# Designing a nanobody against YfcL

The target is the YfcL protein from Gammaproteobacteria.

Target sequence: MNMIQQYEEKLSCLIDQMVETASDDELFAGGYLRGHISLSAAECELNGIASIDVMKEAVDTSIAQAQSELTPADQLIVKDMWQQLQSRTSV

Starting nanobody, numbered sequentially along the chain like the target: EVQLLESGGGEVQPGGSLRLSCAASGFTISDYKMHWYRQAPGKQREWVSTIRKSGSTEYASSVKGRFTISRDNAKNTLYLQMSSLRAEDTAVYYCAKHSFDSEYYFGRTYWGQGTLVTVKP

Computed backbone of the complex, before any changes:
Amino acid sequence: MNMIQQYEEKLSCLIDQMVETASDDELFAGGYLRGHISLSAAECELNGIASIDVMKEAVDTSIAQAQSELTPADQLIVKDMWQQLQSRTSV
Amino acid sequence: EVQLLESGGGEVQPGGSLRLSCAASGFTISDYKMHWYRQAPGKQREWVSTIRKSGSTEYASSVKGRFTISRDNAKNTLYLQMSSLRAEDTAVYYCAKHSFDSEYYFGRTYWGQGTLVTVKP
Repeated sequence: MNMIQQYEEKLSCLIDQMVETASDDELFAGGYLRGHISLSAAECELNGIASIDVMKEAVDTSIAQAQSELTPADQLIVKDMWQQLQSRTSV
Repeated sequence: EVQLLESGGGEVQPGGSLRLSCAASGFTISDYKMHWYRQAPGKQREWVSTIRKSGSTEYASSVKGRFTISRDNAKNTLYLQMSSLRAEDTAVYYCAKHSFDSEYYFGRTYWGQGTLVTVKP
């Protein structure tokens, strides 16, 4: 399993842990974020990219391009969750 | 399969009123929070209003006091009552369902085809 796949699995595991106590808003936000993480990981792998930092940037870009699909409240939840996930998976 | 079908759009004079409808199938509308969005020509789609499972409602500041979201659970239909319409309200209006897909464990938005509202000068 390459570094991108390992990081994606780590993020997915942390999102799953959040589901145990999640509100409906947090469930949607977690699933929304997981979708963007998966798309960004797949794009990195397709392009031969192995850098976690590049993957994080791809996730940032993917979310930013799709934010018009979210309510303002959901935008904040997704942003906060993504920041927390990155913090919990740093060195 | 989730389907959303908007109707009720049309042309109206400034200060006029319209009621938009969104007939839902494939799910029970009262079990989910439901939304209206709109997209003006050349602009990004923007959120307009939300009704939650509890019945509580939220509105974008640009429409608060002029638009009312509601639902009829017996008809499985979402509504947007629009009044005091302005030229800047001209847009295609979409109803939306933000869902968590437990099968694939991710968030998904279901959109209708949209209904056009034109506020003529």

All structures and binding effects described here are predicted by computation, and none has been measured.

## Side chains of CDR3 and CDR2

What happens when the starting design, our first baseline, takes p.Phe100Tyr in CDR3? Predicted binding stays about the same, and the baseline is kept. Phe100 rests against target Leu27 and Gly31, whereas tyrosine, the same ring with an added hydroxyl, keeps only the Leu27 contact.

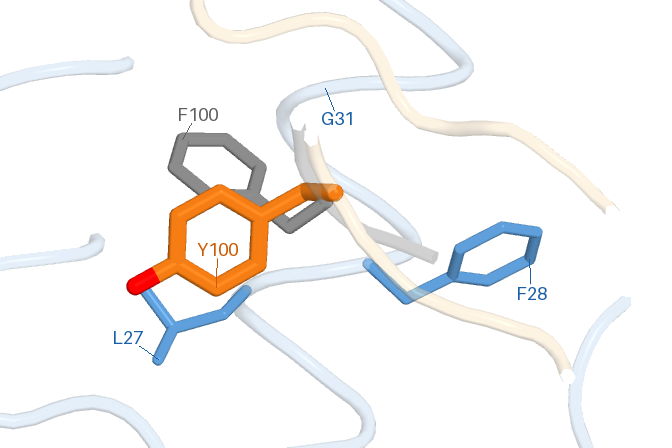
The p.Phe100Tyr mutation, with the old side chain in gray, the new one in orange, and target Leu27, Phe28 and Gly31 in blue. Dashes in these pictures mark polar contacts in a single prediction; some don't hold up in repeat predictions, and the text doesn't count them.

How do p.His98Phe and p.Phe106Asp fare together in CDR3? The variant is far inferior by the score. In the baseline, His98 lies against target Phe28 and hydrogen-bonds to Asp74 and the Glu69 backbone, while binder Phe106 covers target Gly31. The variant cannot be placed reliably on the target. Lost hydrogen bonds or a charge in place of a packing ring could each be responsible.

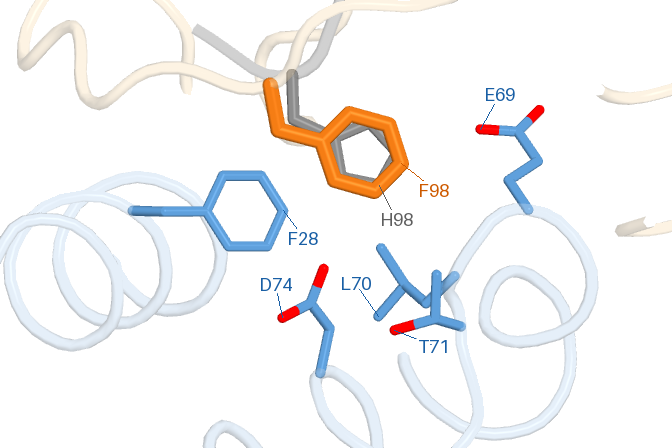
The p.His98Phe mutation among target Phe28, Glu69, Leu70, Thr71 and Asp74.

What does p.Thr50Ile do in CDR2? This nanobody is predicted to bind much more weakly. Thr50 only grazes target Thr71, yet isoleucine leaves the binding arrangement uncertain. So faint a contact does not explain so large a loss.

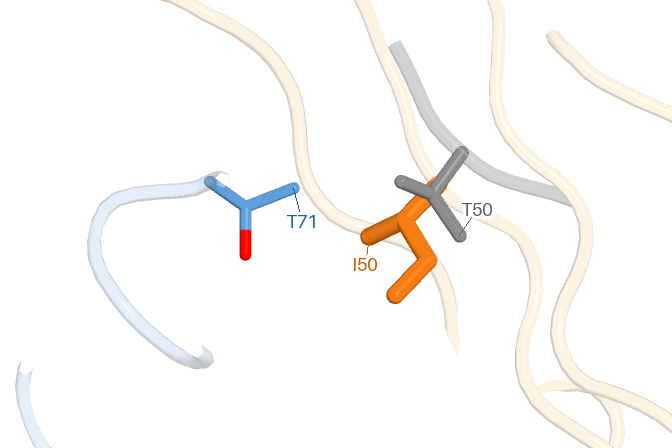
The p.Thr50Ile mutation beside target Thr71.

And p.Arg52Leu, in the same loop? By the score, it is far inferior to the baseline. Arg52 forms a salt bridge with target Asp25, and with leucine no dependable complex emerges. A branched, oily side chain may suit this acidic spot poorly, but that does not show that the bridge itself is essential.

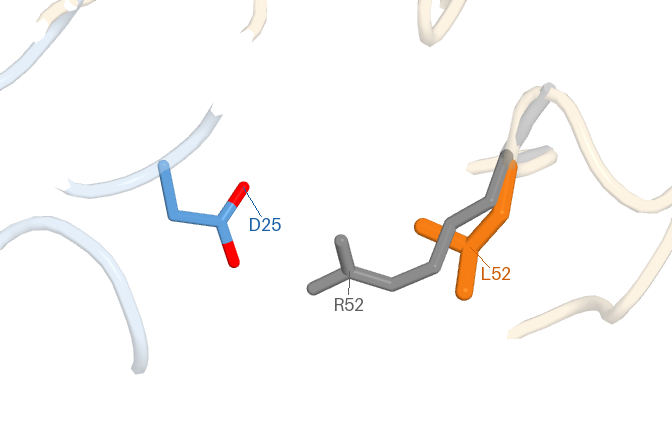
The p.Arg52Leu variant laid onto the baseline's pose, near target Asp25.

Back in CDR3, what comes of p.Tyr105Lys? The variant is predicted to bind more tightly and becomes the baseline. Tyr105 simply leans on target Arg34. Lys105 preserves that packing, adds a backbone hydrogen bond to Arg34 and forms a salt bridge with target Asp16. Lysine probably fits because its long carbon stem can pack while its charged tip reaches the acid.

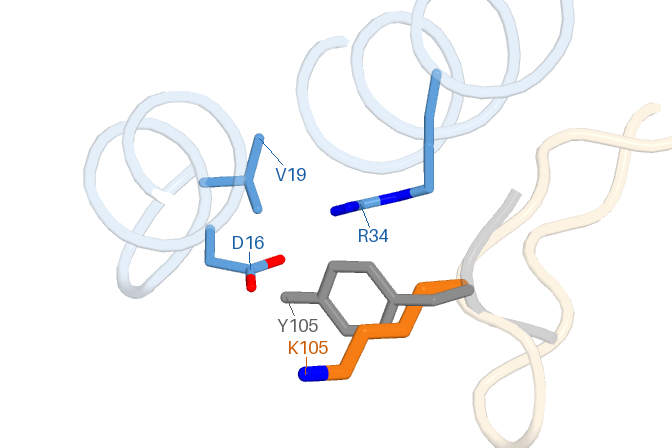
The p.Tyr105Lys mutation with target Asp16, Val19 and Arg34.

## CDR1 and its neighbouring loops

Where does p.Lys33Asn in CDR1, paired with p.His98Ile, leave the design? It ends up far inferior by the score. Lys33 makes salt bridges to target Asp25 and Asp74, and in this baseline His98 meets target Phe28, Leu70 and the Glu69 backbone. Asparagine is short and neutral, and isoleucine has neither ring nor polar group. With no trustworthy model of the complex, their effects cannot be separated.

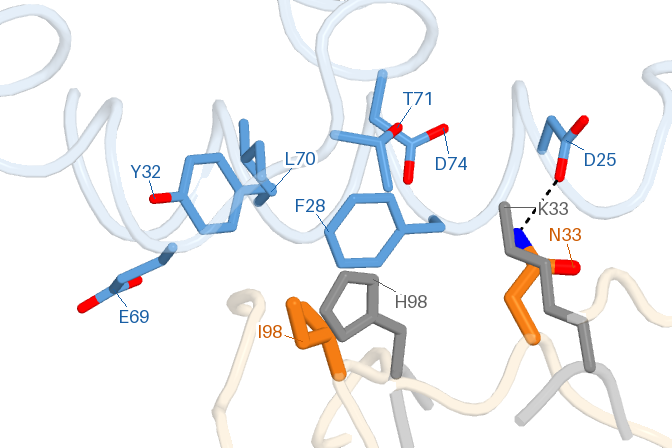
The p.Lys33Asn and p.His98Ile mutations, with target residues including Asp25, Phe28, Glu69 and Asp74.

What if p.Lys33Arg accompanies p.Lys105Asp? Much weaker binding is predicted, with no settled placement on the target. Arginine keeps the positive charge at position 33, though in a bulkier form. Aspartate at 105 puts an acid where lysine pairs with target Asp16, so repulsion is plausible, but neither mutation is tested alone.

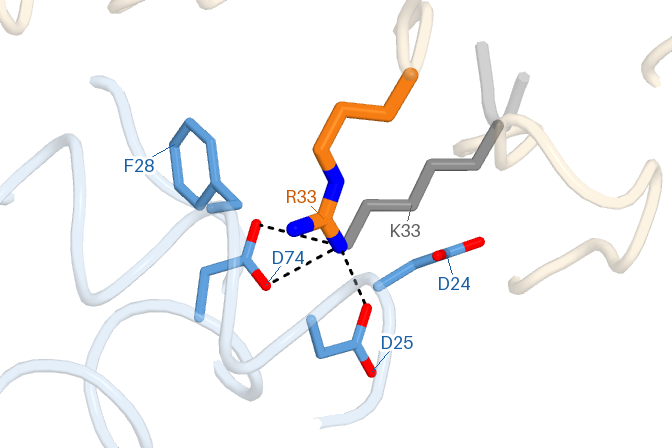
The p.Lys33Arg mutation near target Asp24, Asp25, Phe28 and Asp74.

How does p.Lys33Tyr perform by itself? The score marks it as far inferior, and its position on the target is unresolved. A neutral ring cannot replace the salt bridges to target Asp25 and Asp74, which suggests that a slender, positive side chain suits the space between these acids.

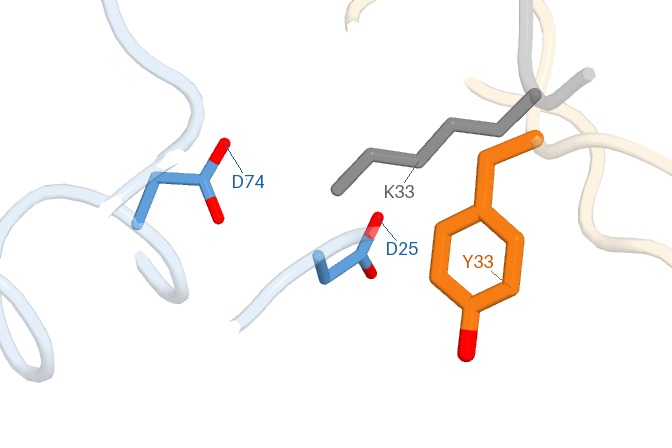
The p.Lys33Tyr mutation with target Asp25 and Asp74.

With Lys105 in place, what is the effect of p.Phe100Tyr? This time it is superior by the score and joins the baseline. Both rings sit against target Leu27 and Gly31, while binder His98 loses its hydrogen bond to the target's Glu69 backbone. These contacts do not account for the gain, but a mutation's value may depend on the sequence around it.

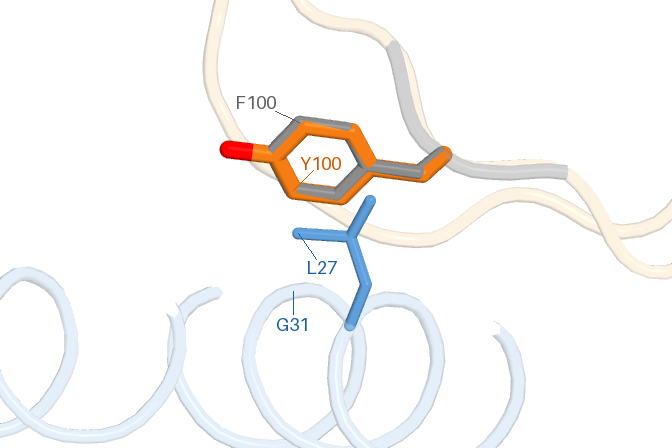
The p.Phe100Tyr mutation beside target Leu27 and Gly31.

What follows from p.Arg52Ser in CDR2? The score is essentially unchanged, so the baseline retains arginine. Ser52 makes no lasting contact, giving up the bridge to target Asp25, and binder Lys33 loses its bridge to target Asp74. The Arg52 bridge therefore looks dispensable here. Leucine's earlier result may reflect its shape and greasiness, or the different baseline.

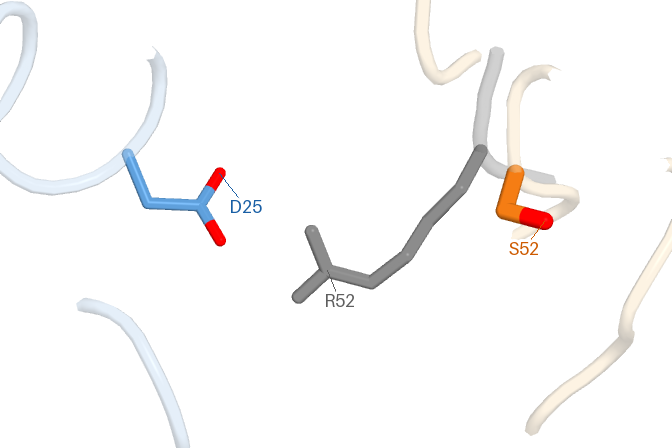
The p.Arg52Ser mutation near target Asp25.

How does the interface respond to p.His35Gln in CDR1? The variant is expected to bind more weakly. His35 presses against target Thr71, whereas glutamine only brushes Thr71 and Asp74. A flat, rigid ring probably fills this space better than a flexible amide.

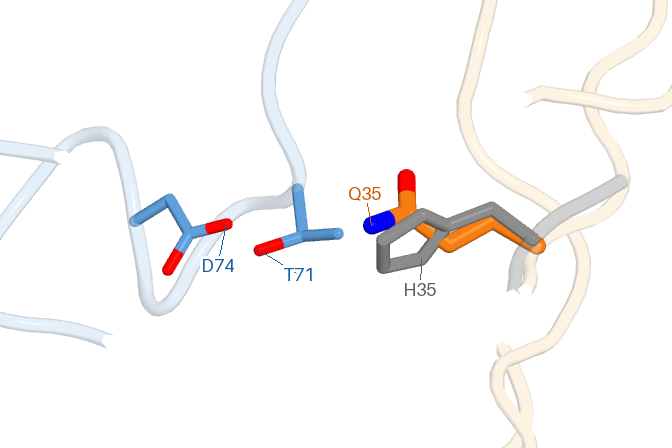
The p.His35Gln mutation with target Thr71 and Asp74.

## CDR3 and the framework contacts

What do p.Ser102Tyr and p.Arg108Val bring to CDR3? Together they are predicted to bind more tightly, and both are carried forward. Ser102 has no stable partner, but Tyr102 settles against target Leu27. Binder position 108 only skims target Phe28, whether it holds arginine or valine. The added nonpolar packing is a reasonable explanation, although the credit belongs to the pair.

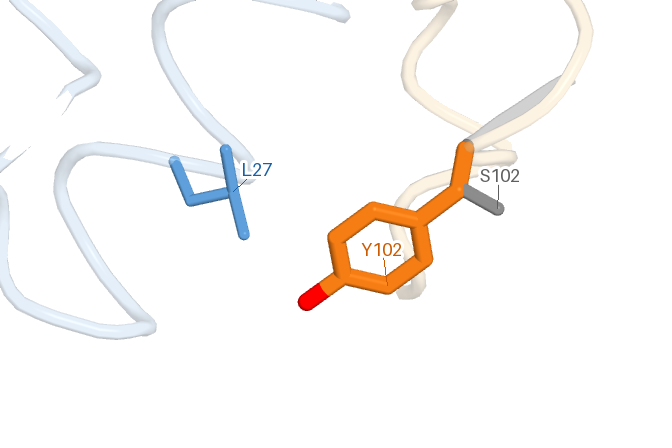
The p.Ser102Tyr mutation next to target Leu27.

What happens with p.Gly107Ile in this loop? It proves far inferior by the score. Gly107 shares a backbone-to-backbone hydrogen bond with target Gly31, which isoleucine trades for packing against Phe28, Gly31 and Tyr32. Farther away, binder His35 parts from target Thr71, and framework Tyr37 loses both its packing with target Leu70 and its hydrogen bond to the Thr71 backbone. Glycine seems to allow a close approach that a bulky side chain prevents.

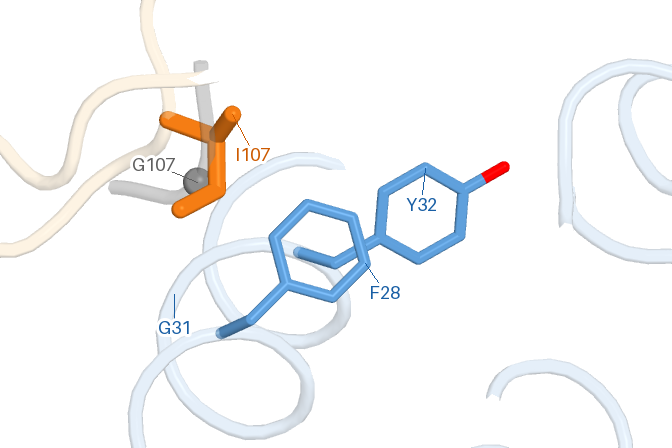
The p.Gly107Ile mutation with target Phe28, Gly31 and Tyr32.

Taken alone, how does p.His98Phe compare with the baseline? It is modelled to bind more weakly. Phenylalanine keeps the contact with target Phe28 and adds Leu70, and binder Thr109 also reaches Phe28. However, framework Tyr37, Gln44 and Trp111 lose their packing against target Leu70, Ser68 and Glu69, respectively. The local gains apparently fail to repay those losses.

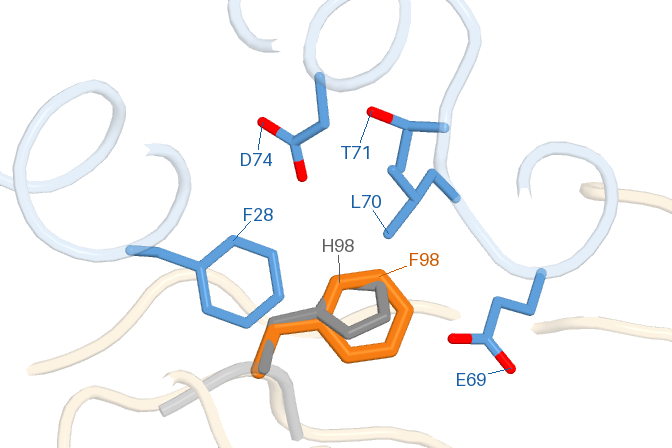
The p.His98Phe mutation shown with target Phe28, Glu69, Leu70, Thr71 and Asp74.

What results from combining p.His35Gly with p.Lys105Ser? Predicted binding is much weaker, and no convincing bound arrangement is found. Glycine removes the ring that meets target Thr71, while serine lacks the length and charge to bridge to target Asp16. Either loss, or both, could matter.

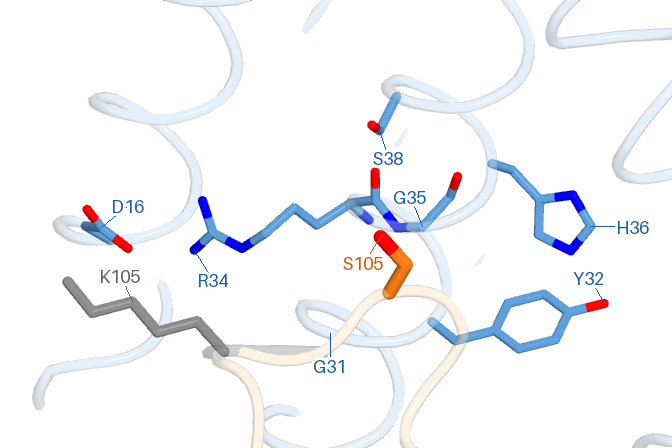
The p.Lys105Ser mutation, with the variant laid onto the baseline's pose, near target residues including Asp16 and Arg34.

And the CDR3 pair p.His98Tyr and p.Gly107Ile? Against the baseline, this variant is far inferior by the score. Tyr98 still contacts target Phe28, and Ile107 again exchanges the backbone hydrogen bond for side-chain packing. Binder His35 and Tyr37 lose the same contacts as with p.Gly107Ile alone, so isoleucine is probably enough to explain the drop.

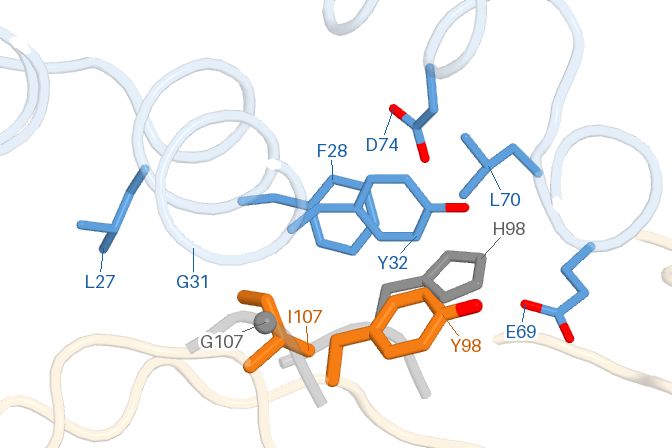
The p.His98Tyr and p.Gly107Ile mutations, with target residues including Phe28, Gly31 and Tyr32.

What does p.Ser99Gly change in CDR3? The nanobody is predicted to bind far more weakly. Both residues hardly reach target Phe28, yet binder His35 and Tyr37 again lose contacts with target Leu70 and Thr71. Serine may help hold the loop in a shape that the more flexible glycine does not maintain.

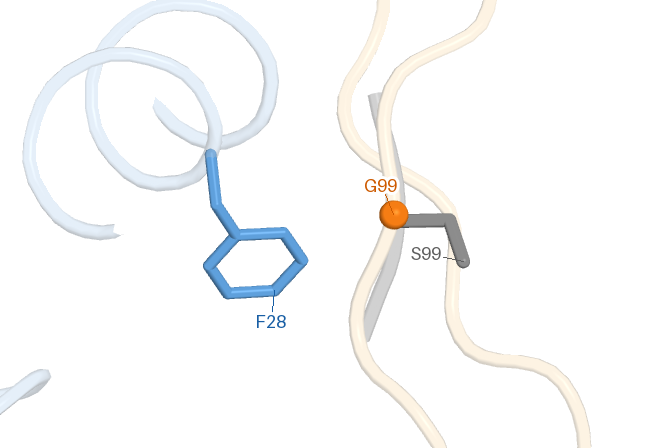
The p.Ser99Gly mutation near target Phe28.

How does p.Phe106Leu fare, farther along the loop? It is superior by the score and becomes the baseline. Here Phe106 lies against target Arg34 and Gly35, while leucine keeps only Arg34. The smaller hydrophobic side chain may sit more easily against the helix, though the contacts alone do not explain the improvement.

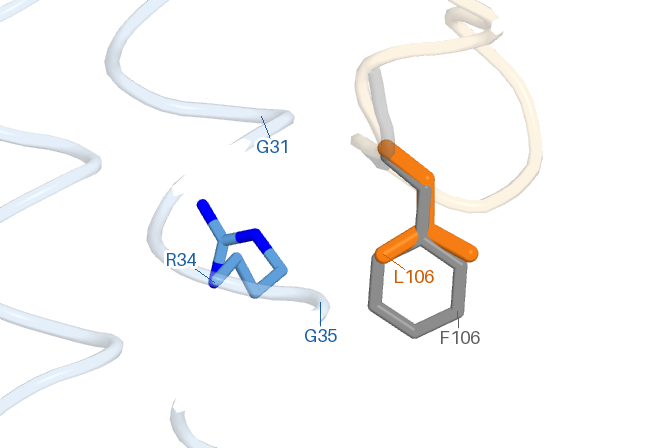
The p.Phe106Leu mutation with target Gly31, Arg34 and Gly35.

## The whole interface

The best design carries p.Phe100Tyr, p.Ser102Tyr, p.Tyr105Lys, p.Phe106Leu and p.Arg108Val. It is predicted to bind far more tightly than the start, and its interface is modelled with confidence.

Its sequence is: EVQLLESGGGEVQPGGSLRLSCAASGFTISDYKMHWYRQAPGKQREWVSTIRKSGSTEYASSVKGRFTISRDNAKNTLYLQMSSLRAEDTAVYYCAKHSYDYEYKLGVTYWGQGTLVTVKP

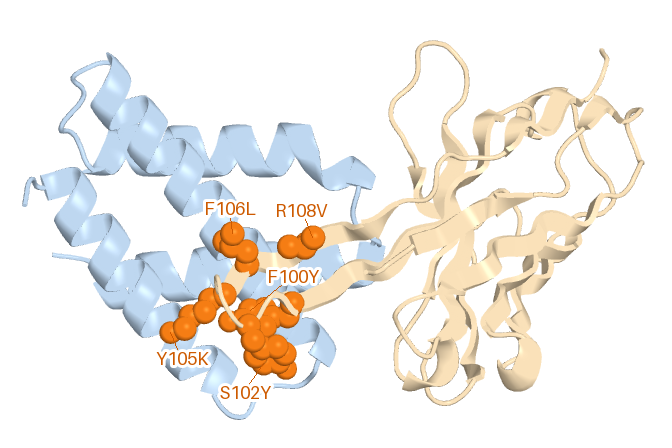
The final complex, with the target in pale blue, the binder in pale orange, and side chains that differ from the start as orange spheres.

What, then, does YfcL want from a binder? The predictions favor positive side chains facing its acids, especially Lys33 between target Asp25 and Asp74, and Lys105 beside target Asp16. Binder Lys53 pairs with target Asp24 but is never varied, and position 52 accepts a small polar serine as well as arginine.

Along the target's helical surface from Leu27 to Arg34, they favor tyrosine at binder position 100, leucine at 106 and glycine at 107, where the backbones meet. Tyr102 and Val108 are supported as a pair. Binder His35, His98, Ser99 and Thr50 are best retained, while framework Tyr37, Gln44, Arg45, Trp47 and Trp111 hold the target stretch from Ser68 to Pro72.

The predictions argue against tyrosine at binder position 33, branched hydrophobic residues at 50 and 52, glycine at 99 and bulk at 107. They also disfavor extra packing around target Phe28 when it costs the framework its contacts.